# Substitutions in a minibinder against a ModE family regulator

The target is a ModE family transcriptional regulator from Pseudomonadota, possibly a single domain of the full protein. Its binding site combines an exposed strand edge, a loop at the end of a helix, and a long, mostly hydrophobic helical face.

Target sequence: MRVTVGDVIAIGPGKIALLEALDATGSITAAAKSLDMSYRRAWLLIDETNKALKEPAVATAAGGAKGGGSALTDSGRALVALYRQIEDSALAACKTDIKRLLKLLAS

Starting binder, 70 residues: LSELLALLPTDPDKPTYFIFDFPVPAKNVDTALAKRLLSGSFRSVGFRVVRAEYDPERKILSVYARAERQ

Here is the predicted structure of the unmutated complex.
């Protein structure tokens, strides 16, 4: 599922996957490595995601348990949860009709 | 769905689209038929299908939807 505002992709599979990896690993570096992307690319995607939202999805945390890394905000966790819930509901709702369409095309 | 929209900027001049991509292994796709077949299912989860597009090179059907207003 891609979500656009005007001509800009505000959220999509790549950005959501990165936010999920950040939440799981606690660092942008580890999240990027888990997705086989560069740190610079991961930081760019996070910056774009934050700019596309009313509230930032990722905040830089000073020191502590995460070693001065970045973490999801409450808005970031809400974004990921809502994105997945909506995507899953839509795909489940249209599954039978997609199968019907495929049968009509697969002659 | 309104909860996700609350996280996005509200600008009446910049519409929000939800785009769903489906792998459809076919030579071509009747996109008007696809829109018609899928509109009911998407409406049941709060989406109004605006159009469907098919990329025959990638074999991907893209469904463009908007959140249905209340």
């Amino acid at each position: 599922m891609r979500v656009t505002v005007g001509d800009v992709i505000a959220i999509g599979p790549g950005k959501i996957a990165l936010l999920e990896a950040l939440d799981a690993t606690g660092s942008i570096t580890a999240a990027a490595k888990s997705l086989d992307m560069s740190y610079r690319r991961a930081w760019l995607l996070i910056d774009e995601t934050n700019k596309a939202l009313k509230e930032p999805a990722v905040a830089t945390a000073a020191g502590g348990a995460k070693g001065g890394g970045s973490a999801l905000t409450d808005s970031g966790r809400a974004l990921v949860a809502l994105y997945r819930q909506i995507e899953d509901s839509a795909l489940a709702a249209c599954k039978t009709d997609i199968k019907r369409l495929l049968k009509l095309l697969a002659s | 769905l309104s909860e996700l929209l609350a996280l996005l900027p509200t600008d009446p001049d910049k519409p929000t689209y939800f785009i769903f991509d489906f792998p459809v292994p076919a030579k071509n796709v009747d996109t008007a038929l696809a829109k018609r077949l899928l509109s009911g299912s998407f409406r049941s989860v709060g989406f109004r299908v605006v159009r469907a597009e098919y990329d025959p090179e990638r074999k991907i059907l893209s469904v463009y939807a908007r959140a249905e207003r209340q």

None of these binders has been made or assayed; all structures and outcomes are computed.

The binder's first strand pairs with the target's strand edge at Arg2 and Thr4, and its first helix forms hydrogen bonds to target Lys54. Its second helix, with neighboring strand and loop residues, covers the target's helical face from Ile86 to Leu105.

## Trial 1: K14S+Y17V

The K14S+Y17V mutant looks like a wash in the prediction, so the starting design stays. Binder Lys14, in a loop, only grazes target Val5 and Gly6, whereas serine settles against that valine. On the binder's first strand, Val17 retains the backbone pairing that tyrosine has with target Thr4. Such pairing uses main-chain atoms, which may explain why the ring is dispensable.

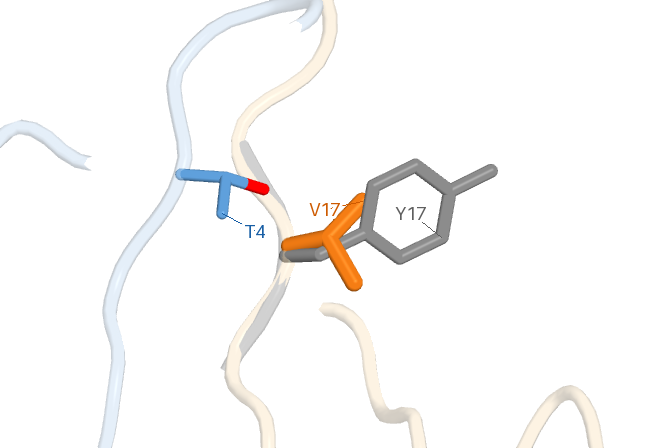
Y17V beside target Thr4, with the old side chain in gray, the new one in orange and the target in blue. Only one of the repeated predictions is pictured each time, with dashes for its possible hydrogen bonds; only those that persist from model to model count as bonds in the text.

## Trial 2: T10Y+L38V

The T10Y+L38V change seems to do nothing for predicted binding and is set aside. Binder loop position 10 stays at the fringe of target Lys54 despite the larger side chain. In the binder's second helix, the shorter Val38 draws back from target Asp97 and Ile98. New contacts, including those of binder Phe42 and Phe47 with target Ala90, may compensate.

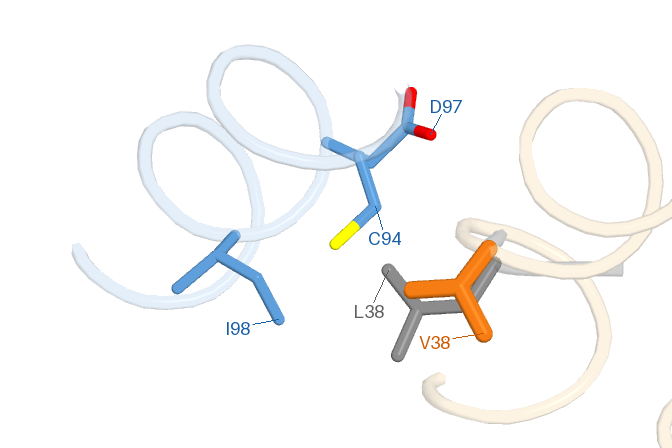
L38V with target Cys94, Asp97 and Ile98.

## Trial 3: F22M

For F22M, the computed binding verdict is neutral, and phenylalanine stays. Binder Phe22, on the first strand, rests against target Leu91, Cys94 and Ile98. Methionine loses the cysteine but still reaches the leucine and isoleucine, suggesting that a flexible hydrophobic chain can stand in for the ring.

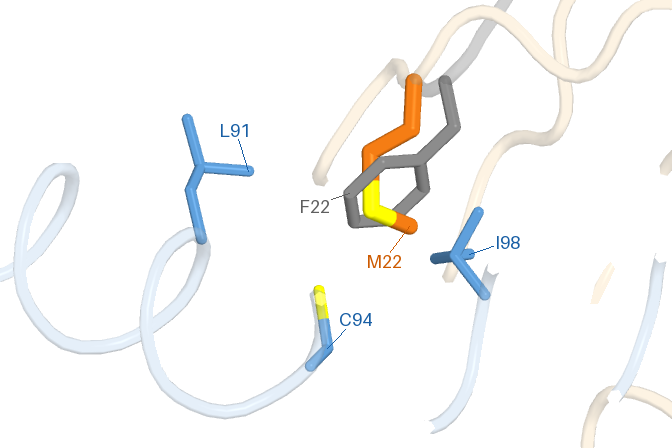
F22M with target Leu91, Cys94 and Ile98.

## Trial 4: A6D+L8I

As modelled, the A6D+L8I mutant looks no different in merit from the starting design and is not kept. Binder position 6 hydrogen-bonds to target Lys54 through its backbone, which aspartate supplies as well as alanine does. Binder Ile8, like the leucine before it, only skims the surface around target Val3 and Ile11. Neighboring binder Pro9 settles against target Ala52, Leu53 and Lys54 without evident benefit.

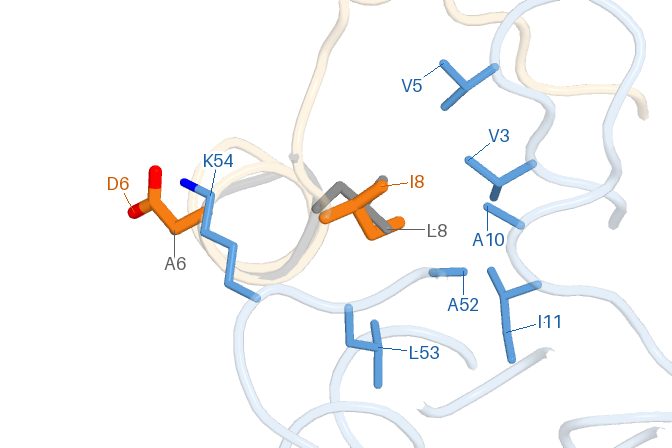
A6D+L8I with target Val3, Val5, Ala10, Ile11, Ala52, Leu53 and Lys54.

## Trial 5: F22W

The F22W change seems to leave predicted binding where it is, and is dropped. Tryptophan meets target Leu91, Cys94 and Ile98 just as phenylalanine does. Taken with the methionine result, this suggests a patch that accepts several large hydrophobic shapes without rewarding extra bulk.

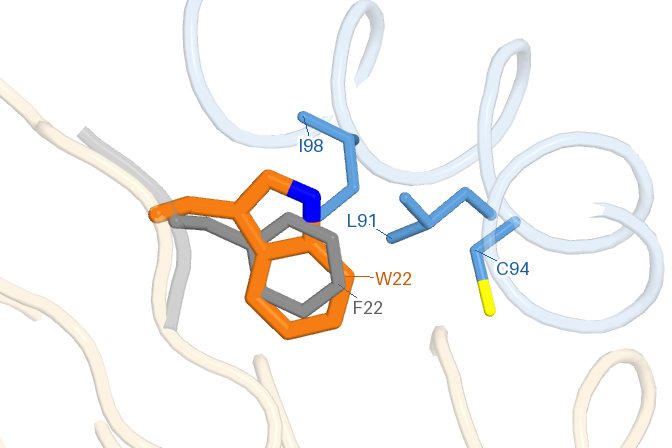
F22W with target Leu91, Cys94 and Ile98.

## Trial 6: A6L+I19M

For A6L+I19M, the predicted verdict is neutral, and the starting design remains the best design so far. Binder Leu6 keeps the backbone bond to target Lys54, and binder Met19 still pairs with and lies against target Arg2. The salt bridge from binder Asp21 to that arginine disappears, so it either contributes little or is offset by packing gained elsewhere.

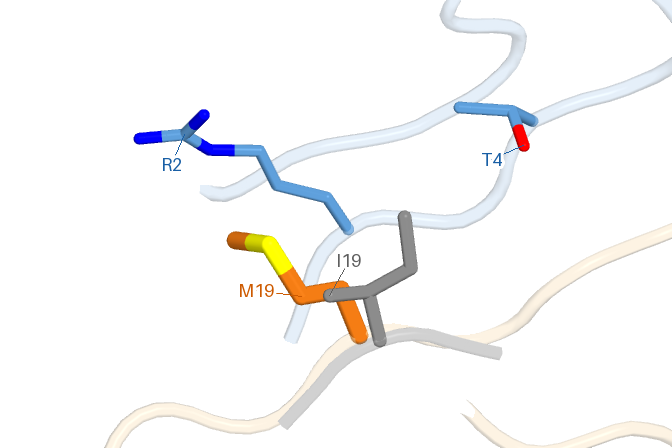
I19M with target Arg2 and Thr4.

## Trial 7: P9K+F42L

The P9K+F42L mutant looks like an improvement in predicted binding and becomes the best design so far. Binder Pro9 makes only glancing contact with the target. Lys9 hydrogen-bonds to the backbone of target Lys51, forms a main-chain bond with target Ala52, and lies along target Ala52, Leu53 and Lys54. Proline lacks an amide hydrogen and restricts the backbone, so replacing it plausibly lets the loop engage this helix end.

In the binder's second helix, Leu42 keeps phenylalanine's contact with target Cys94 and adds target Ala90. Both substitutions carry forward, though their contributions cannot be separated.

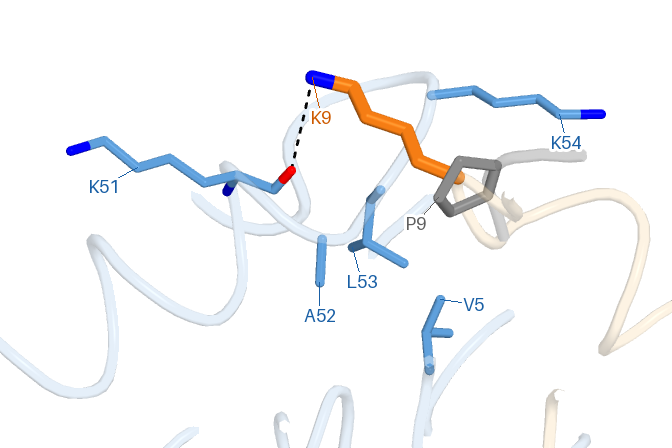
P9K with target Val5, Lys51, Ala52, Leu53 and Lys54.

## Trial 8: R69P

The R69P change seems to have no effect on computed binding and is not adopted. Position 69 lies in a loop near the binder's C-terminus, where neither residue makes lasting contact with the target.

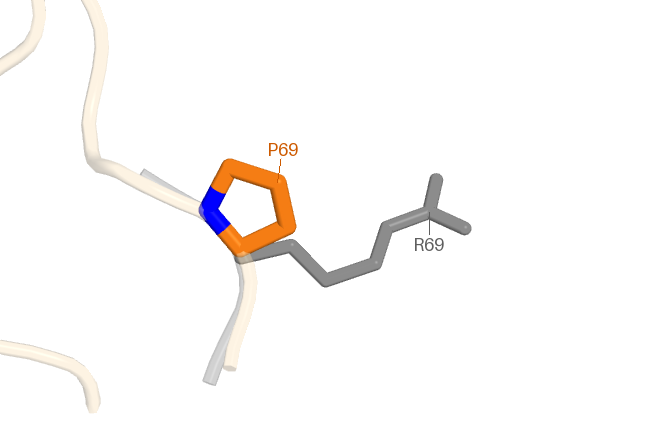
R69P, with no target residue near enough to draw.

## Trial 9: L37E

For L37E, the modelled binding verdict is neutral, so leucine stays. Binder Leu37, in the second helix, leans on target Leu101. Glutamate gives up that contact for a salt bridge with target Arg100. The exchange appears roughly even, perhaps because an exposed ion pair must compete with water.

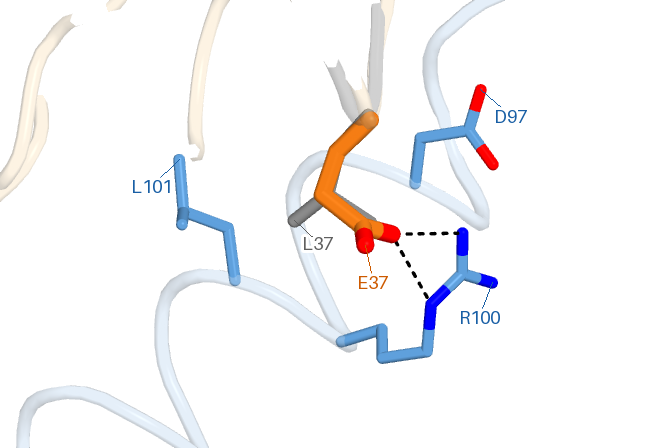
L37E with target Asp97, Arg100 and Leu101.

## Trial 10: L8I+L37M

The L8I+L37M mutant looks like a step forward in the prediction, and both substitutions join the best design so far. Binder Ile8 now nestles against target Ile11, where leucine makes only marginal contacts nearby. Binder Met37 retains target Leu101 and extends to target Arg100 and Leu104, as suits a long, flexible side chain on a helical surface. L8I brings no gain alongside A6D in trial 4, which hints at a role for methionine, but the background differs and neither substitution is tested alone.

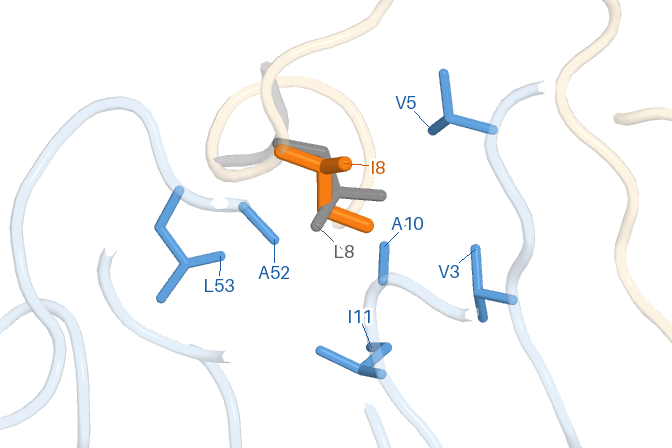
L8I with target Val3, Val5, Ala10, Ile11, Ala52 and Leu53.

## Trial 11: K14N+L42I

The K14N+L42I change seems to hurt predicted binding and is rejected. Binder Asn14 preserves lysine's contact with target Gly6, while binder Ile42 holds target Cys94 but loses target Ala90. Binder Val45 also parts from target Ala93, and binder Leu1 from target Ile86. Isoleucine branches close to the backbone and may fit this helix less well than leucine, although the loop substitution could share responsibility.

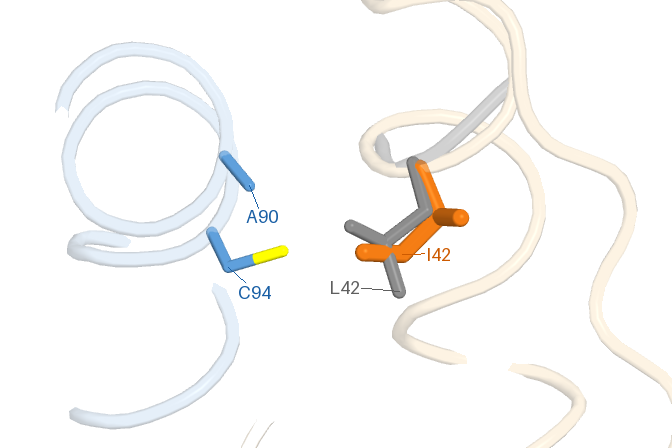
L42I with target Ala90 and Cys94.

## Trial 12: S41M

For S41M, the predicted binding verdict is unfavorable, and serine stays. Binder Ser41, in the second helix, fits against target Ala93 and Cys94 and hydrogen-bonds to the backbone of that alanine and to target Asp97. Methionine keeps only a nonpolar contact with the alanine. Because the substitution stands alone, the loss traces to this position, probably to the removal of a small hydroxyl group that satisfies polar partners where the helices meet.

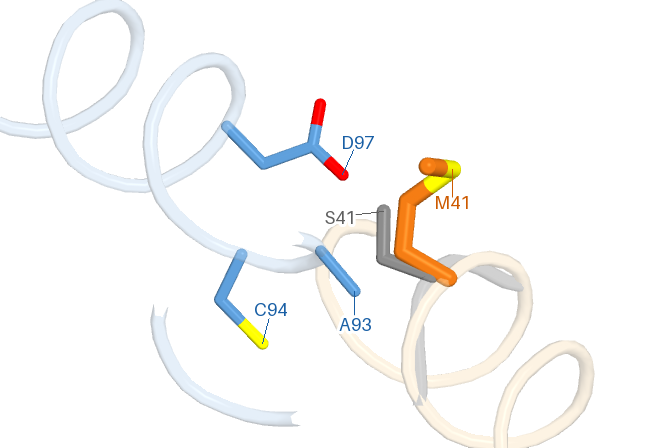
S41M with target Ala93, Cys94 and Asp97.

## Trial 13: T10S+S41M

The T10S+S41M mutant looks like a step backward in computed binding and is discarded. Binder Ser10 loses threonine's faint contact with target Val5. Binder Met41 again forfeits the hydrogen bonds to target Ala93 and Asp97. Given the preceding trial, S41M is the likely cause, and the loop substitution does not rescue it.

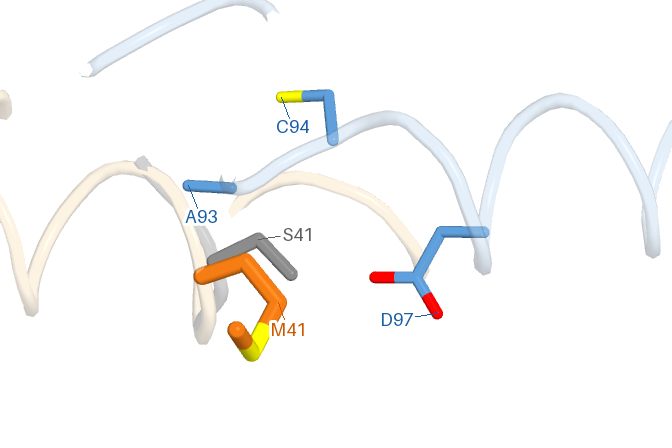
S41M, from T10S+S41M, with target Ala93, Cys94 and Asp97.

## Trial 14: L1P

The L1P change seems to help predicted binding and is carried into the best design so far. At the binder's N-terminus, Leu1 rests against target Ile86, which proline merely brushes. Binder Ile8 gains contact with target Val3, while binder Leu4 loses target Ile11. These small shifts do not clearly explain the improvement.

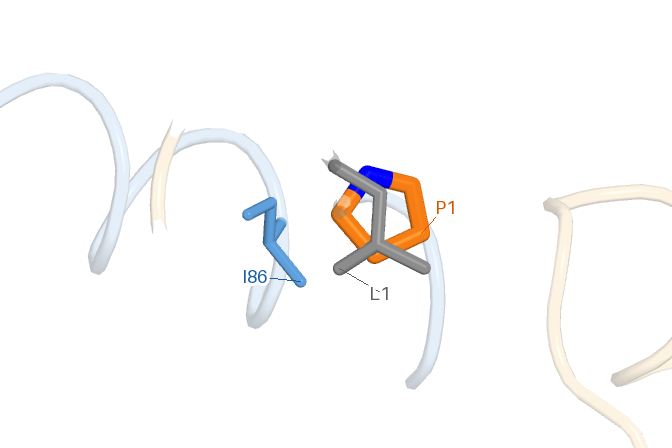
L1P with target Ile86.

## Trial 15: I8L+L42M

For I8L+L42M, the computed verdict is neutral, so binder Ile8 and Leu42 stay. Binder Leu8 keeps target Ile11 but lets go of target Val3, while binder Thr16 picks up target Val5. Binder Met42 reaches both target Ala90 and Cys94, as leucine does. That fits the idea that spanning both is useful in a way isoleucine cannot match.

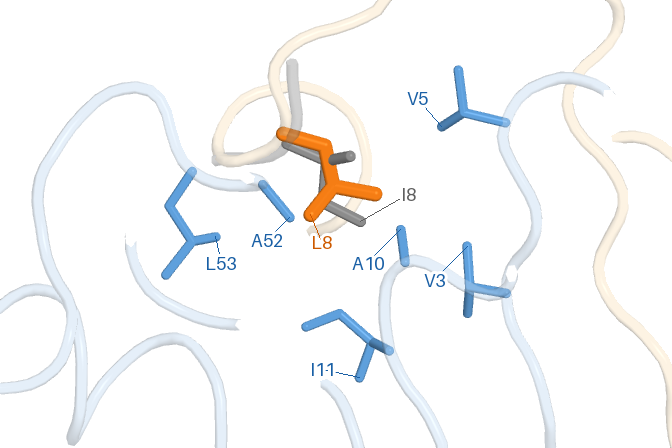
I8L with target Val3, Val5, Ala10, Ile11, Ala52 and Leu53.

## Trial 16: A32D

The A32D mutant looks like a wash for predicted binding and is not kept. Although position 32 belongs to the binder's second helix, neither alanine nor aspartate engages the target steadily, so the added charge has no evident partner there.

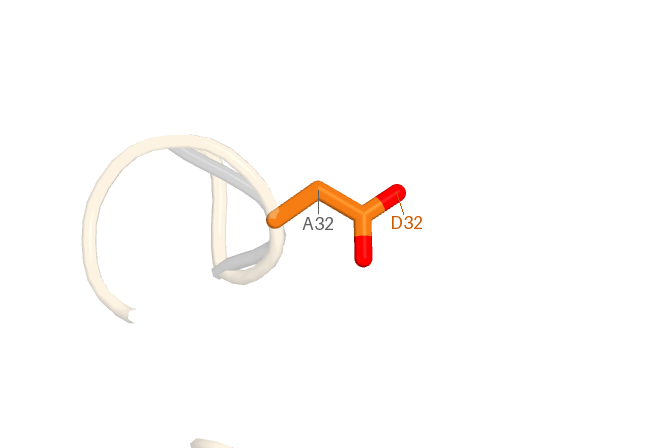
A32D, with no target residue near enough to draw.

## The resulting design

The best design overall carries L1P+L8I+P9K+L37M+F42L. It is predicted to be a far better binder than the starting design, and its interface is modelled with confidence.

Final sequence: PSELLALIKTDPDKPTYFIFDFPVPAKNVDTALAKRMLSGSLRSVGFRVVRAEYDPERKILSVYARAERQ

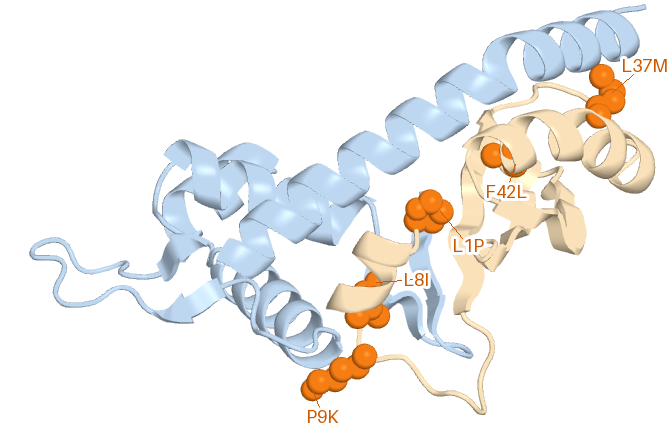
The whole final complex, with the target in pale blue, the binder in pale orange and side chains that differ from the start as orange spheres.

## What this target asks of a binder

Along the target's helical face, the predictions favor broad hydrophobic coverage. Binder Leu4 and Phe47 cover target Ile86, and binder position 22 accepts phenylalanine, methionine or tryptophan against target Leu91 and Ile98. The best-ranked designs have methionine at binder position 37, reaching target Arg100, Leu101 and Leu104, and leucine or methionine at position 42, spanning target Ala90 and Cys94. Amid this packing, binder Ser41 supplies a small polar side chain for target Ala93 and Asp97.

Elsewhere, the modelled recognition rests largely on the backbone. Binder positions 15, 17 and 19 pair with target Gly6, Thr4 and Arg2, and positions 6, 7 and 9 bond to the target segment from Lys51 to Lys54. The favored binder has lysine in place of proline at position 9, an aliphatic residue at position 8 against target Ile11, and, for unclear reasons, proline at position 1.

The predictions argue against replacing binder Ser41 with a bulky nonpolar residue such as methionine and, less certainly, against isoleucine at position 42, which is tested only together with K14N. They show no gain from a larger ring at position 22, or from the substitutions at positions 32 and 69, which lie outside the interface.